The target is a polyketide cyclase/dehydrase/lipid transport protein from Streptomycetaceae.

Target sequence: MESGFGPVRRLRVLAEAGGYPMVAERVLAAPFDRVWPVAADLEGELPLLIGGLRSFRMEAGPGGGDRSGAVAVSALGYRERFEVVLRPGWCLMQSRAVVGGMAAEALADGRVRFALFGGVRLPVVGPITRRLPGRARRRAELLMDRLERRVCGPAGASPLG

Starting minibinder sequence: SLAEDYEALSVDELKERIDELDPDDPDFDAKLLLILIGISAPGKTPEEKRELLRYIKRRLDRLEASLAGDPERRRKFRNIVRGVVDYYAFMFAD

Here is the predicted structure of the unmutated complex.
Amino acid sequence: MESGFGPVRRLRVLAEAGGYPMVAERVLAAPFDRVWPVAADLEGELPLLIGGLRSFRMEAGPGGGDRSGAVAVSALGYRERFEVVLRPGWCLMQSRAVVGGMAAEALADGRVRFALFGGVRLPVVGPITRRLPGRARRRAELLMDRLERRVCGPAGASPLG
Amino acid sequence: SLAEDYEALSVDELKERIDELDPDDPDFDAKLLLILIGISAPGKTPEEKRELLRYIKRRLDRLEASLAGDPERRRKFRNIVRGVVDYYAFMFAD
């Protein structure tokens, strides 16, 4: 059997190569066309997923590309500029200080394999993060729980109405 | 652990740690992160968390202003604070 890298495995390889222990992967009981539009709505969903994030505003990118800029505002009001790659089943977000990503692929049975990761790029905080790998994994699972509730729960399964 | 020690601190104890922050401290980034972890501890009410976030923001603004005469140090300070706050948002904030 020949196997290639799907986007989820590619994201895990990227997280391992970068040494980013905040990673989670899960099979979600919803179809791709339900899961990905929720996850990919970065302006609407990232602030719900990430509690320290007040807003995430996409900037208009060059026409036709999957790359764009964004401005994140933290709970403390600090602004941070991001580069974003966003296409069906794949998202990477990077700033000077942090990196994050999501990947999704449809399974033959109609469910979705979904992965997310996050990490810190600044060396000044790196030593602290290396001391807390169990917390990083627990945090990633918490973020995955939040996403799963959004896409598989009552609110995420259908629009209010 | 140090994170657990900071999670046990009261509002007043956290304010003391915020007041002690020193941009010339080689452990400034670690102490800032630990304070933010303490602010987010399960034992804090939403009102207490908002109070402490306002308090640390004012302190960080004052520290940045104190570096106005040294643009390189001020730039470095801003980069460290932004990095720690971003990491806190991903790893600890609810």

All structures and binding outcomes here are computed predictions, and none has been measured experimentally.

The first candidate, R82H+M91E, is predicted to bind about as well as the starting design, which remains the parent. Histidine at binder position 82 rests against target Tyr78, as arginine does. Glu91 gives up methionine's packing against target Ala136 and only grazes that residue, Met22 and Arg139. Despite the opposite charges, no salt bridge with Arg139 appears.

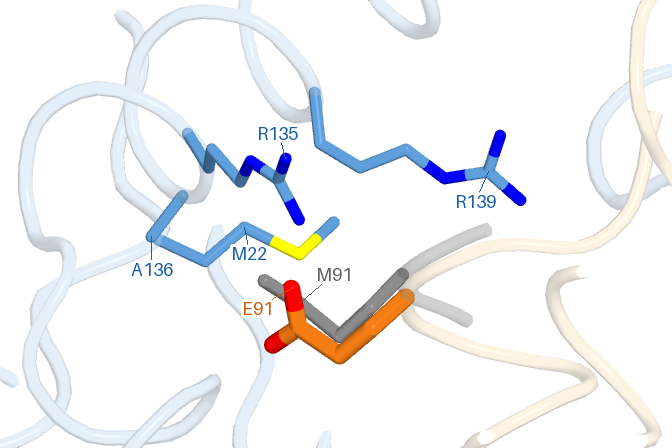
M91E near target Met22, Ala136 and Arg139, with the old side chain gray, the new one orange and target residues blue. Each close-up shows one of several predicted models, with close polar atoms joined by dashes; the text counts only contacts that most of the models share.

G83F+F90D is expected to hurt and is set aside. In the parent, Gly83 lies at the edge of target Ala97 and Leu122, while Phe90 sits against target Ile50 and Val98. The candidate cannot be placed reliably, so its contacts are unknown. Burying a charge among nonpolar residues is a plausible cost, but so is crowding at position 83.

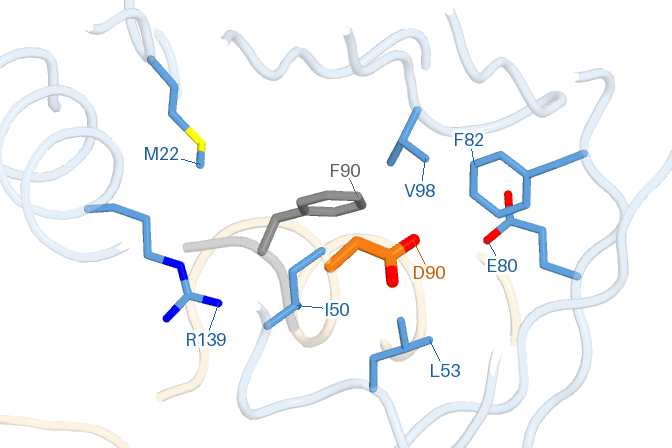
F90D among target residues including Ile50, Phe82 and Val98.

For V85M+F90Y, the predicted effect is negative, and the parent stays. Binder Val85 normally meets target Leu76 and Tyr78, but this candidate has no dependable bound arrangement to compare. Tyrosine's hydroxyl may be unwelcome in the nonpolar site around Phe90, although the longer methionine could contribute.

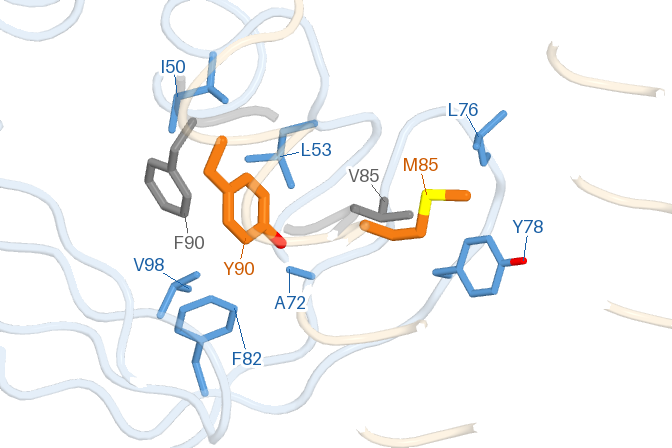
F90Y and V85M with target Ile50, Leu76, Tyr78 and Val98.

I56F+F90I leaves predicted binding about level and is not kept. Either residue at binder position 56 only brushes target Leu76. Ile90 trades target Ile50 for Met22, retaining the Val98 contact and the backbone hydrogen bond to Arg139. This suggests that nonpolar character matters more here than an aromatic ring.

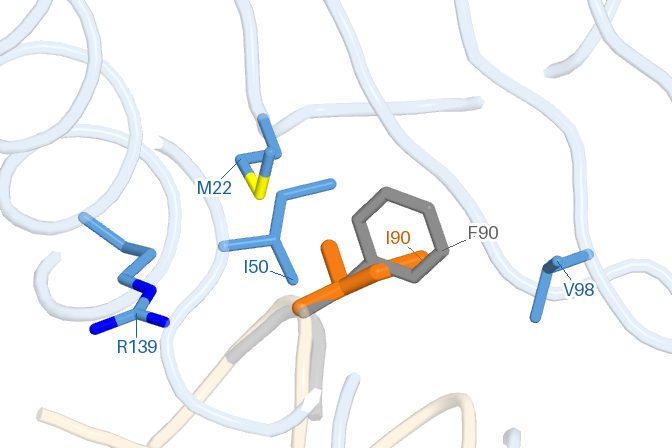
F90I beside target Met22, Ile50, Val98 and Arg139.

With N79Q, no real change in binding is expected, so the parent stands. Binder Asn79 skims target Leu122, and glutamine skims target Arg96 instead. Neither amide is firmly engaged, which probably explains why the extra length matters little.

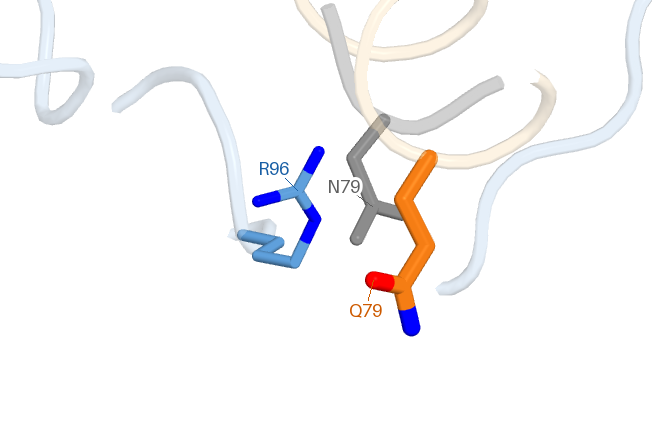
N79Q near target Arg96.

I56K+A93Y is predicted to bind more weakly and is dropped. The parent's Ile56 makes marginal contact with target Leu76, and its Ala93, in the terminal loop, forms a backbone hydrogen bond to target Arg139. The candidate's placement is too uncertain for contacts to show whether the new charge or the new bulk is responsible.

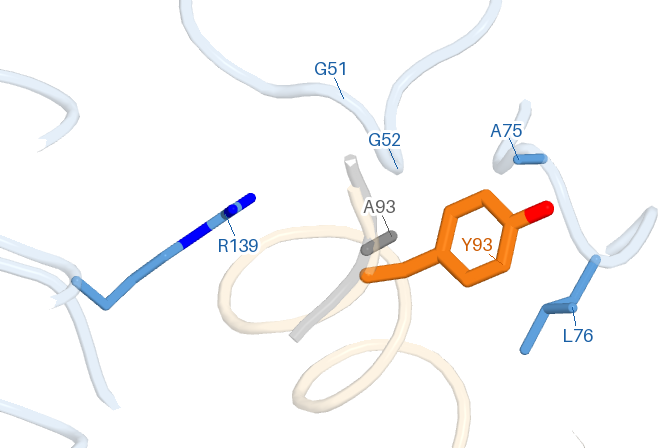
A93Y with target Gly51, Gly52, Leu76 and Arg139.

The predicted effect of D29Y+F92Y is neutral, and neither replacement is retained. Tyr29 keeps the contact with target Val124, while Tyr92 lies against target Leu132 and Arg135, as phenylalanine does. Binder Tyr87 and Met91 pick up target Val98 and Gly118, respectively, and a backbone hydrogen bond to target Arg139 moves from Ala89 to Met91, all without evident benefit.

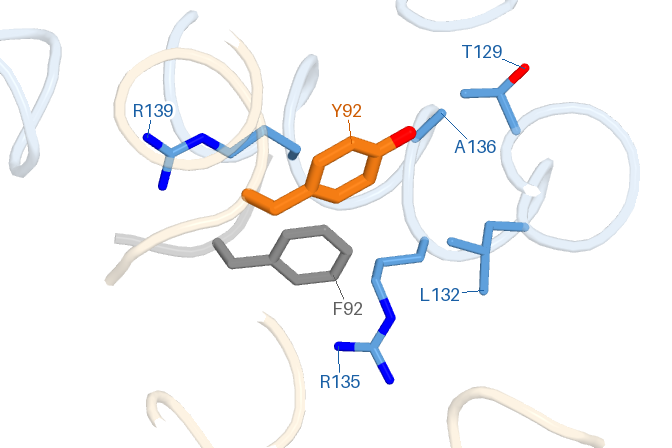
F92Y alongside target Thr129, Leu132 and Arg135.

Y88H is expected neither to help nor to hurt, leaving the parent in place. Position 88 belongs to the binder's fifth helix, which supplies much of the interface, yet neither tyrosine nor histidine holds a steady target contact here.

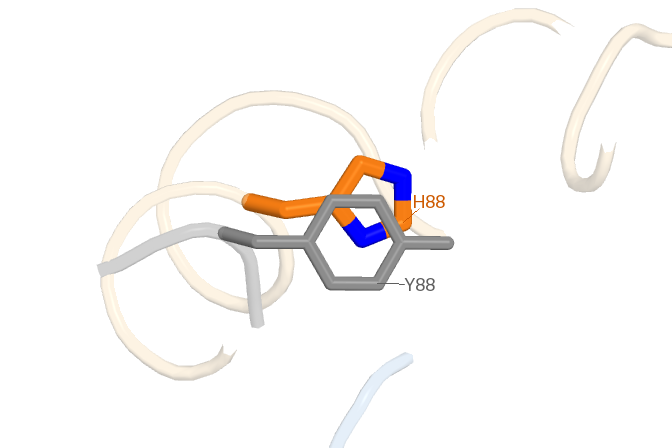
Y88H, with no target residue close enough to be drawn.

Y87V is predicted to bind far more tightly and becomes the parent. Tyr87, also on the fifth helix, touches target Val120, Val125 and Thr129. Valine keeps the first two, releases Thr129 and adds target Ala97 and Val98. Elsewhere, binder Ala3 and Ile37 now reach target Leu132, and Ser40 gains a backbone hydrogen bond to target Arg135. Because the replacement comes alone, it earns the credit. A compact nonpolar side chain probably fits this valine-rich patch better, letting other parts of the binder settle against the target.

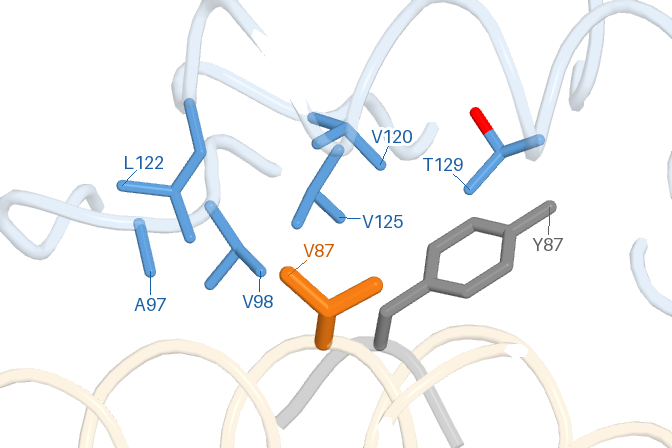
Y87V among target Ala97, Val98, Val120, Val125 and Thr129.

Against this new parent, L53I+D86I is predicted to bind worse and is discarded. Binder Ile53 loosens the contact with target Leu76. Ile86 removes a negative charge close to target Glu80 and still touches target Glu80, Phe82 and Val98, but it loses aspartate's hydrogen bond to Ser95 and contact with Ala97. Binder Asn79 also loses its backbone hydrogen bond to target Arg96. These losses may outweigh any relief from charge repulsion.

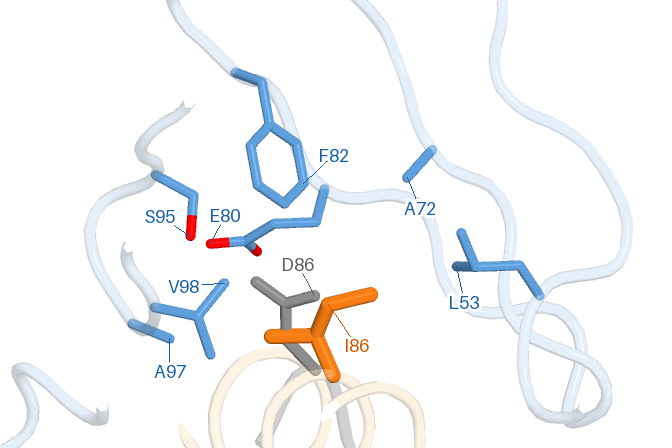
D86I with target Glu80, Phe82, Ser95, Ala97 and Val98.

R82Q+V85M makes little difference to predicted binding and is not carried forward. The parent's Arg82 leans on target Tyr78, hydrogen-bonds to the backbone of Arg79 and forms a salt bridge with Glu80, but also lies near the positive Arg96. Glutamine only grazes these residues, so lost attraction may be offset by lost repulsion. Met85 preserves valine's contacts with target Leu76 and Tyr78, while binder Phe92 and Asp94 lose links to target Leu132 and Arg146. Tolerance of Met85 here points toward F90Y as the earlier liability, though the parent differs.

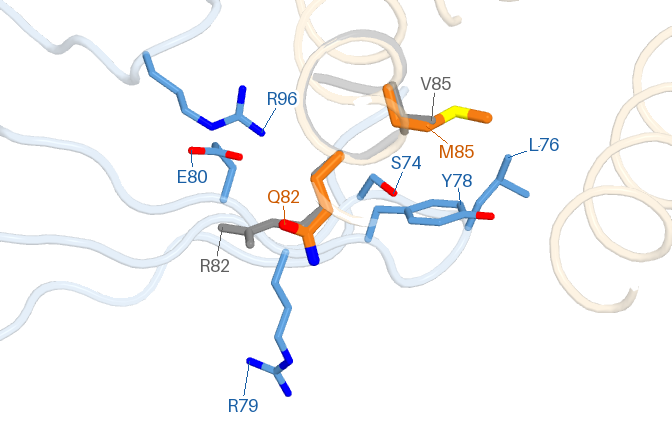
R82Q and V85M near target Leu76, Tyr78, Glu80 and Arg96.

R82I+A93D has a negative predicted effect, so the parent is unchanged. Ile82 lies against target Tyr78 and Glu80 without arginine's polar bonds. Asp93 keeps the backbone hydrogen bond to target Arg139 and adds contact with Gly52. Binder Asp94 gains a salt bridge to Arg139, but Ser40 loses a hydrogen bond to target Arg135. These mixed changes do not single out a cause.

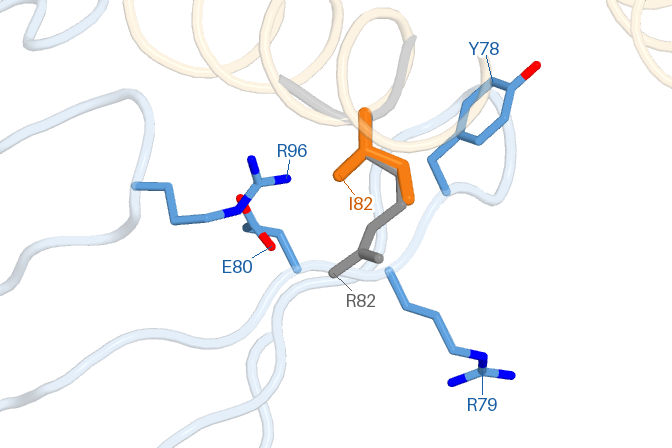
R82I beside target Tyr78, Arg79, Glu80 and Arg96.

D29E+R82G is expected to help, and both replacements join Y87V in the parent. On the binder's third helix, Glu29 reaches target Val124 as well as the Val125 that aspartate touches. Gly82 surrenders arginine's interactions, including the repulsion from target Arg96, and neighboring Gly83 gains a backbone hydrogen bond to target Glu80. Binder Leu53 and Phe92 lose their packing against target Leu76 and Leu132, respectively. Removing the side chain may let the backbone approach more closely, but the benefit could also come from Glu29.

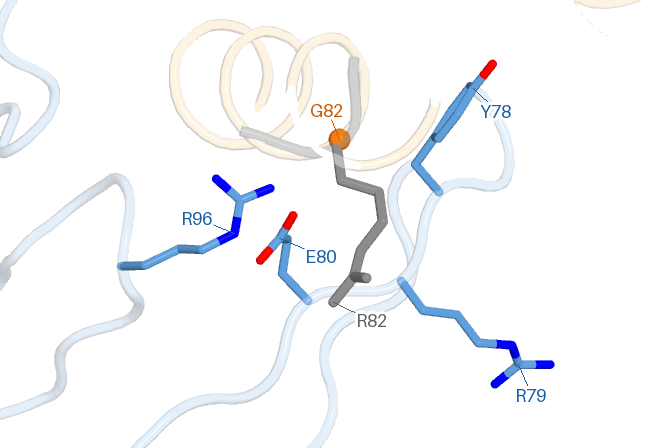
R82G with target Tyr78, Arg79, Glu80 and Arg96.

L33A+D86M is predicted to bind better and becomes the parent in turn. Ala33 keeps leucine's contact with target Val125 but no longer reaches Ile128. Met86 gives up aspartate's links to target Ser95 and Ala97 and removes the like charge beside Glu80. It still touches target Glu80, Phe82 and Val98, and extends to target Leu53, Ala72 and Ser74. Its flexible chain seems to fill a largely nonpolar pocket that the shorter, branched isoleucine does not, although neither is tested alone.

Nearby, binder Val87 and Phe90 gain packing against target Val125 and Met93, respectively. The Gly83 hydrogen bond disappears, as do contacts from binder Val85 to target Tyr78 and from binder Tyr88 to target Leu76.

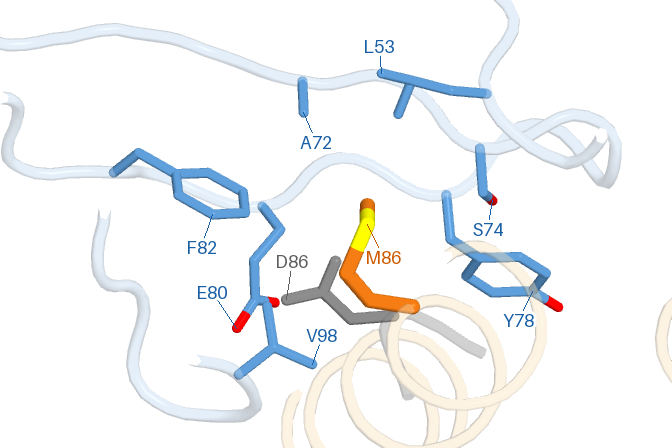
D86M among target Leu53, Ala72, Ser74, Glu80, Phe82 and Val98.

M91L+F92Y is expected to bind much like the parent and is not adopted. Leu91 retains methionine's contacts with target Met22 and Val120, adding Thr129 and a backbone hydrogen bond to Arg139. Tyr92, like phenylalanine, meets target Thr129 and Arg135. Binder Met86, however, loses target Ala72 and Ser74, which may cancel the gains.

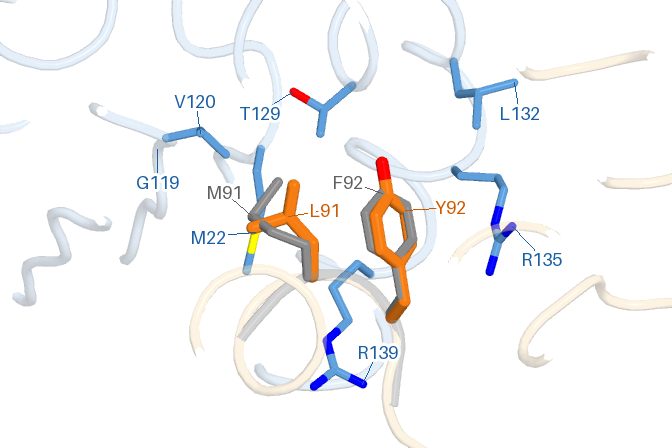
M91L and F92Y near target Met22, Val120, Thr129, Arg135 and Arg139.

The best design overall carries D29E+L33A+R82G+D86M+Y87V. It is predicted to bind far better than the starting design, and its interface is modelled with confidence.

Final sequence: SLAEDYEALSVDELKERIDELDPDDPDFEAKLALILIGISAPGKTPEEKRELLRYIKRRLDRLEASLAGDPERRRKFRNIVGGVVMVYAFMFAD

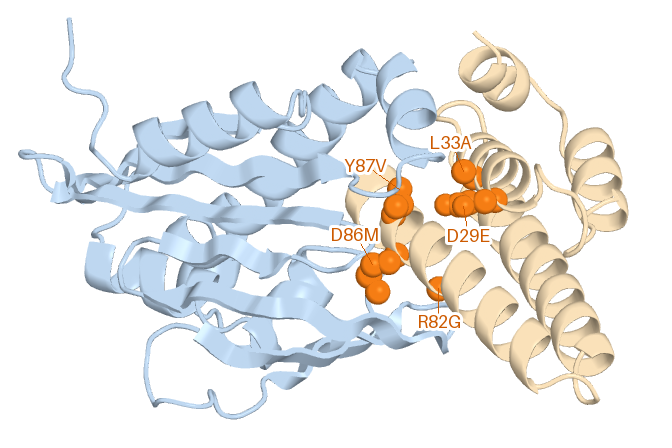
The whole final complex, with the target pale blue, the binder pale orange and side chains that differ from the start shown as orange spheres.

The predictions favor a binder whose fifth helix presents nonpolar side chains sized to the target's surface. The clearest preference is for compact valine over tyrosine at position 87, against target Val98, Val120 and Val125. Position 86 appears to suit a long, flexible, uncharged residue such as methionine. Position 90 accepts phenylalanine or isoleucine against target Val98, position 85 valine or methionine against target Leu76, and position 92 phenylalanine or tyrosine against target Arg135. Backbone hydrogen bonds from the binder's C-terminal end to target Arg139 and Arg146, along with contacts from its first and third helices to target Leu132 and Arg135, flank this core.

Glycine at 82 with glutamate at 29 is favored as a pair, as is alanine at 33 with methionine at 86. On similarly paired evidence, the predictions discourage aspartate or tyrosine at 90, isoleucine at 82 or 86, and bulky or charged replacements for binder Ala93. Phenylalanine at 83, lysine at 56 and isoleucine at 53 share that suspicion, while the replacements tried at 79 and 88 offer no predicted gain.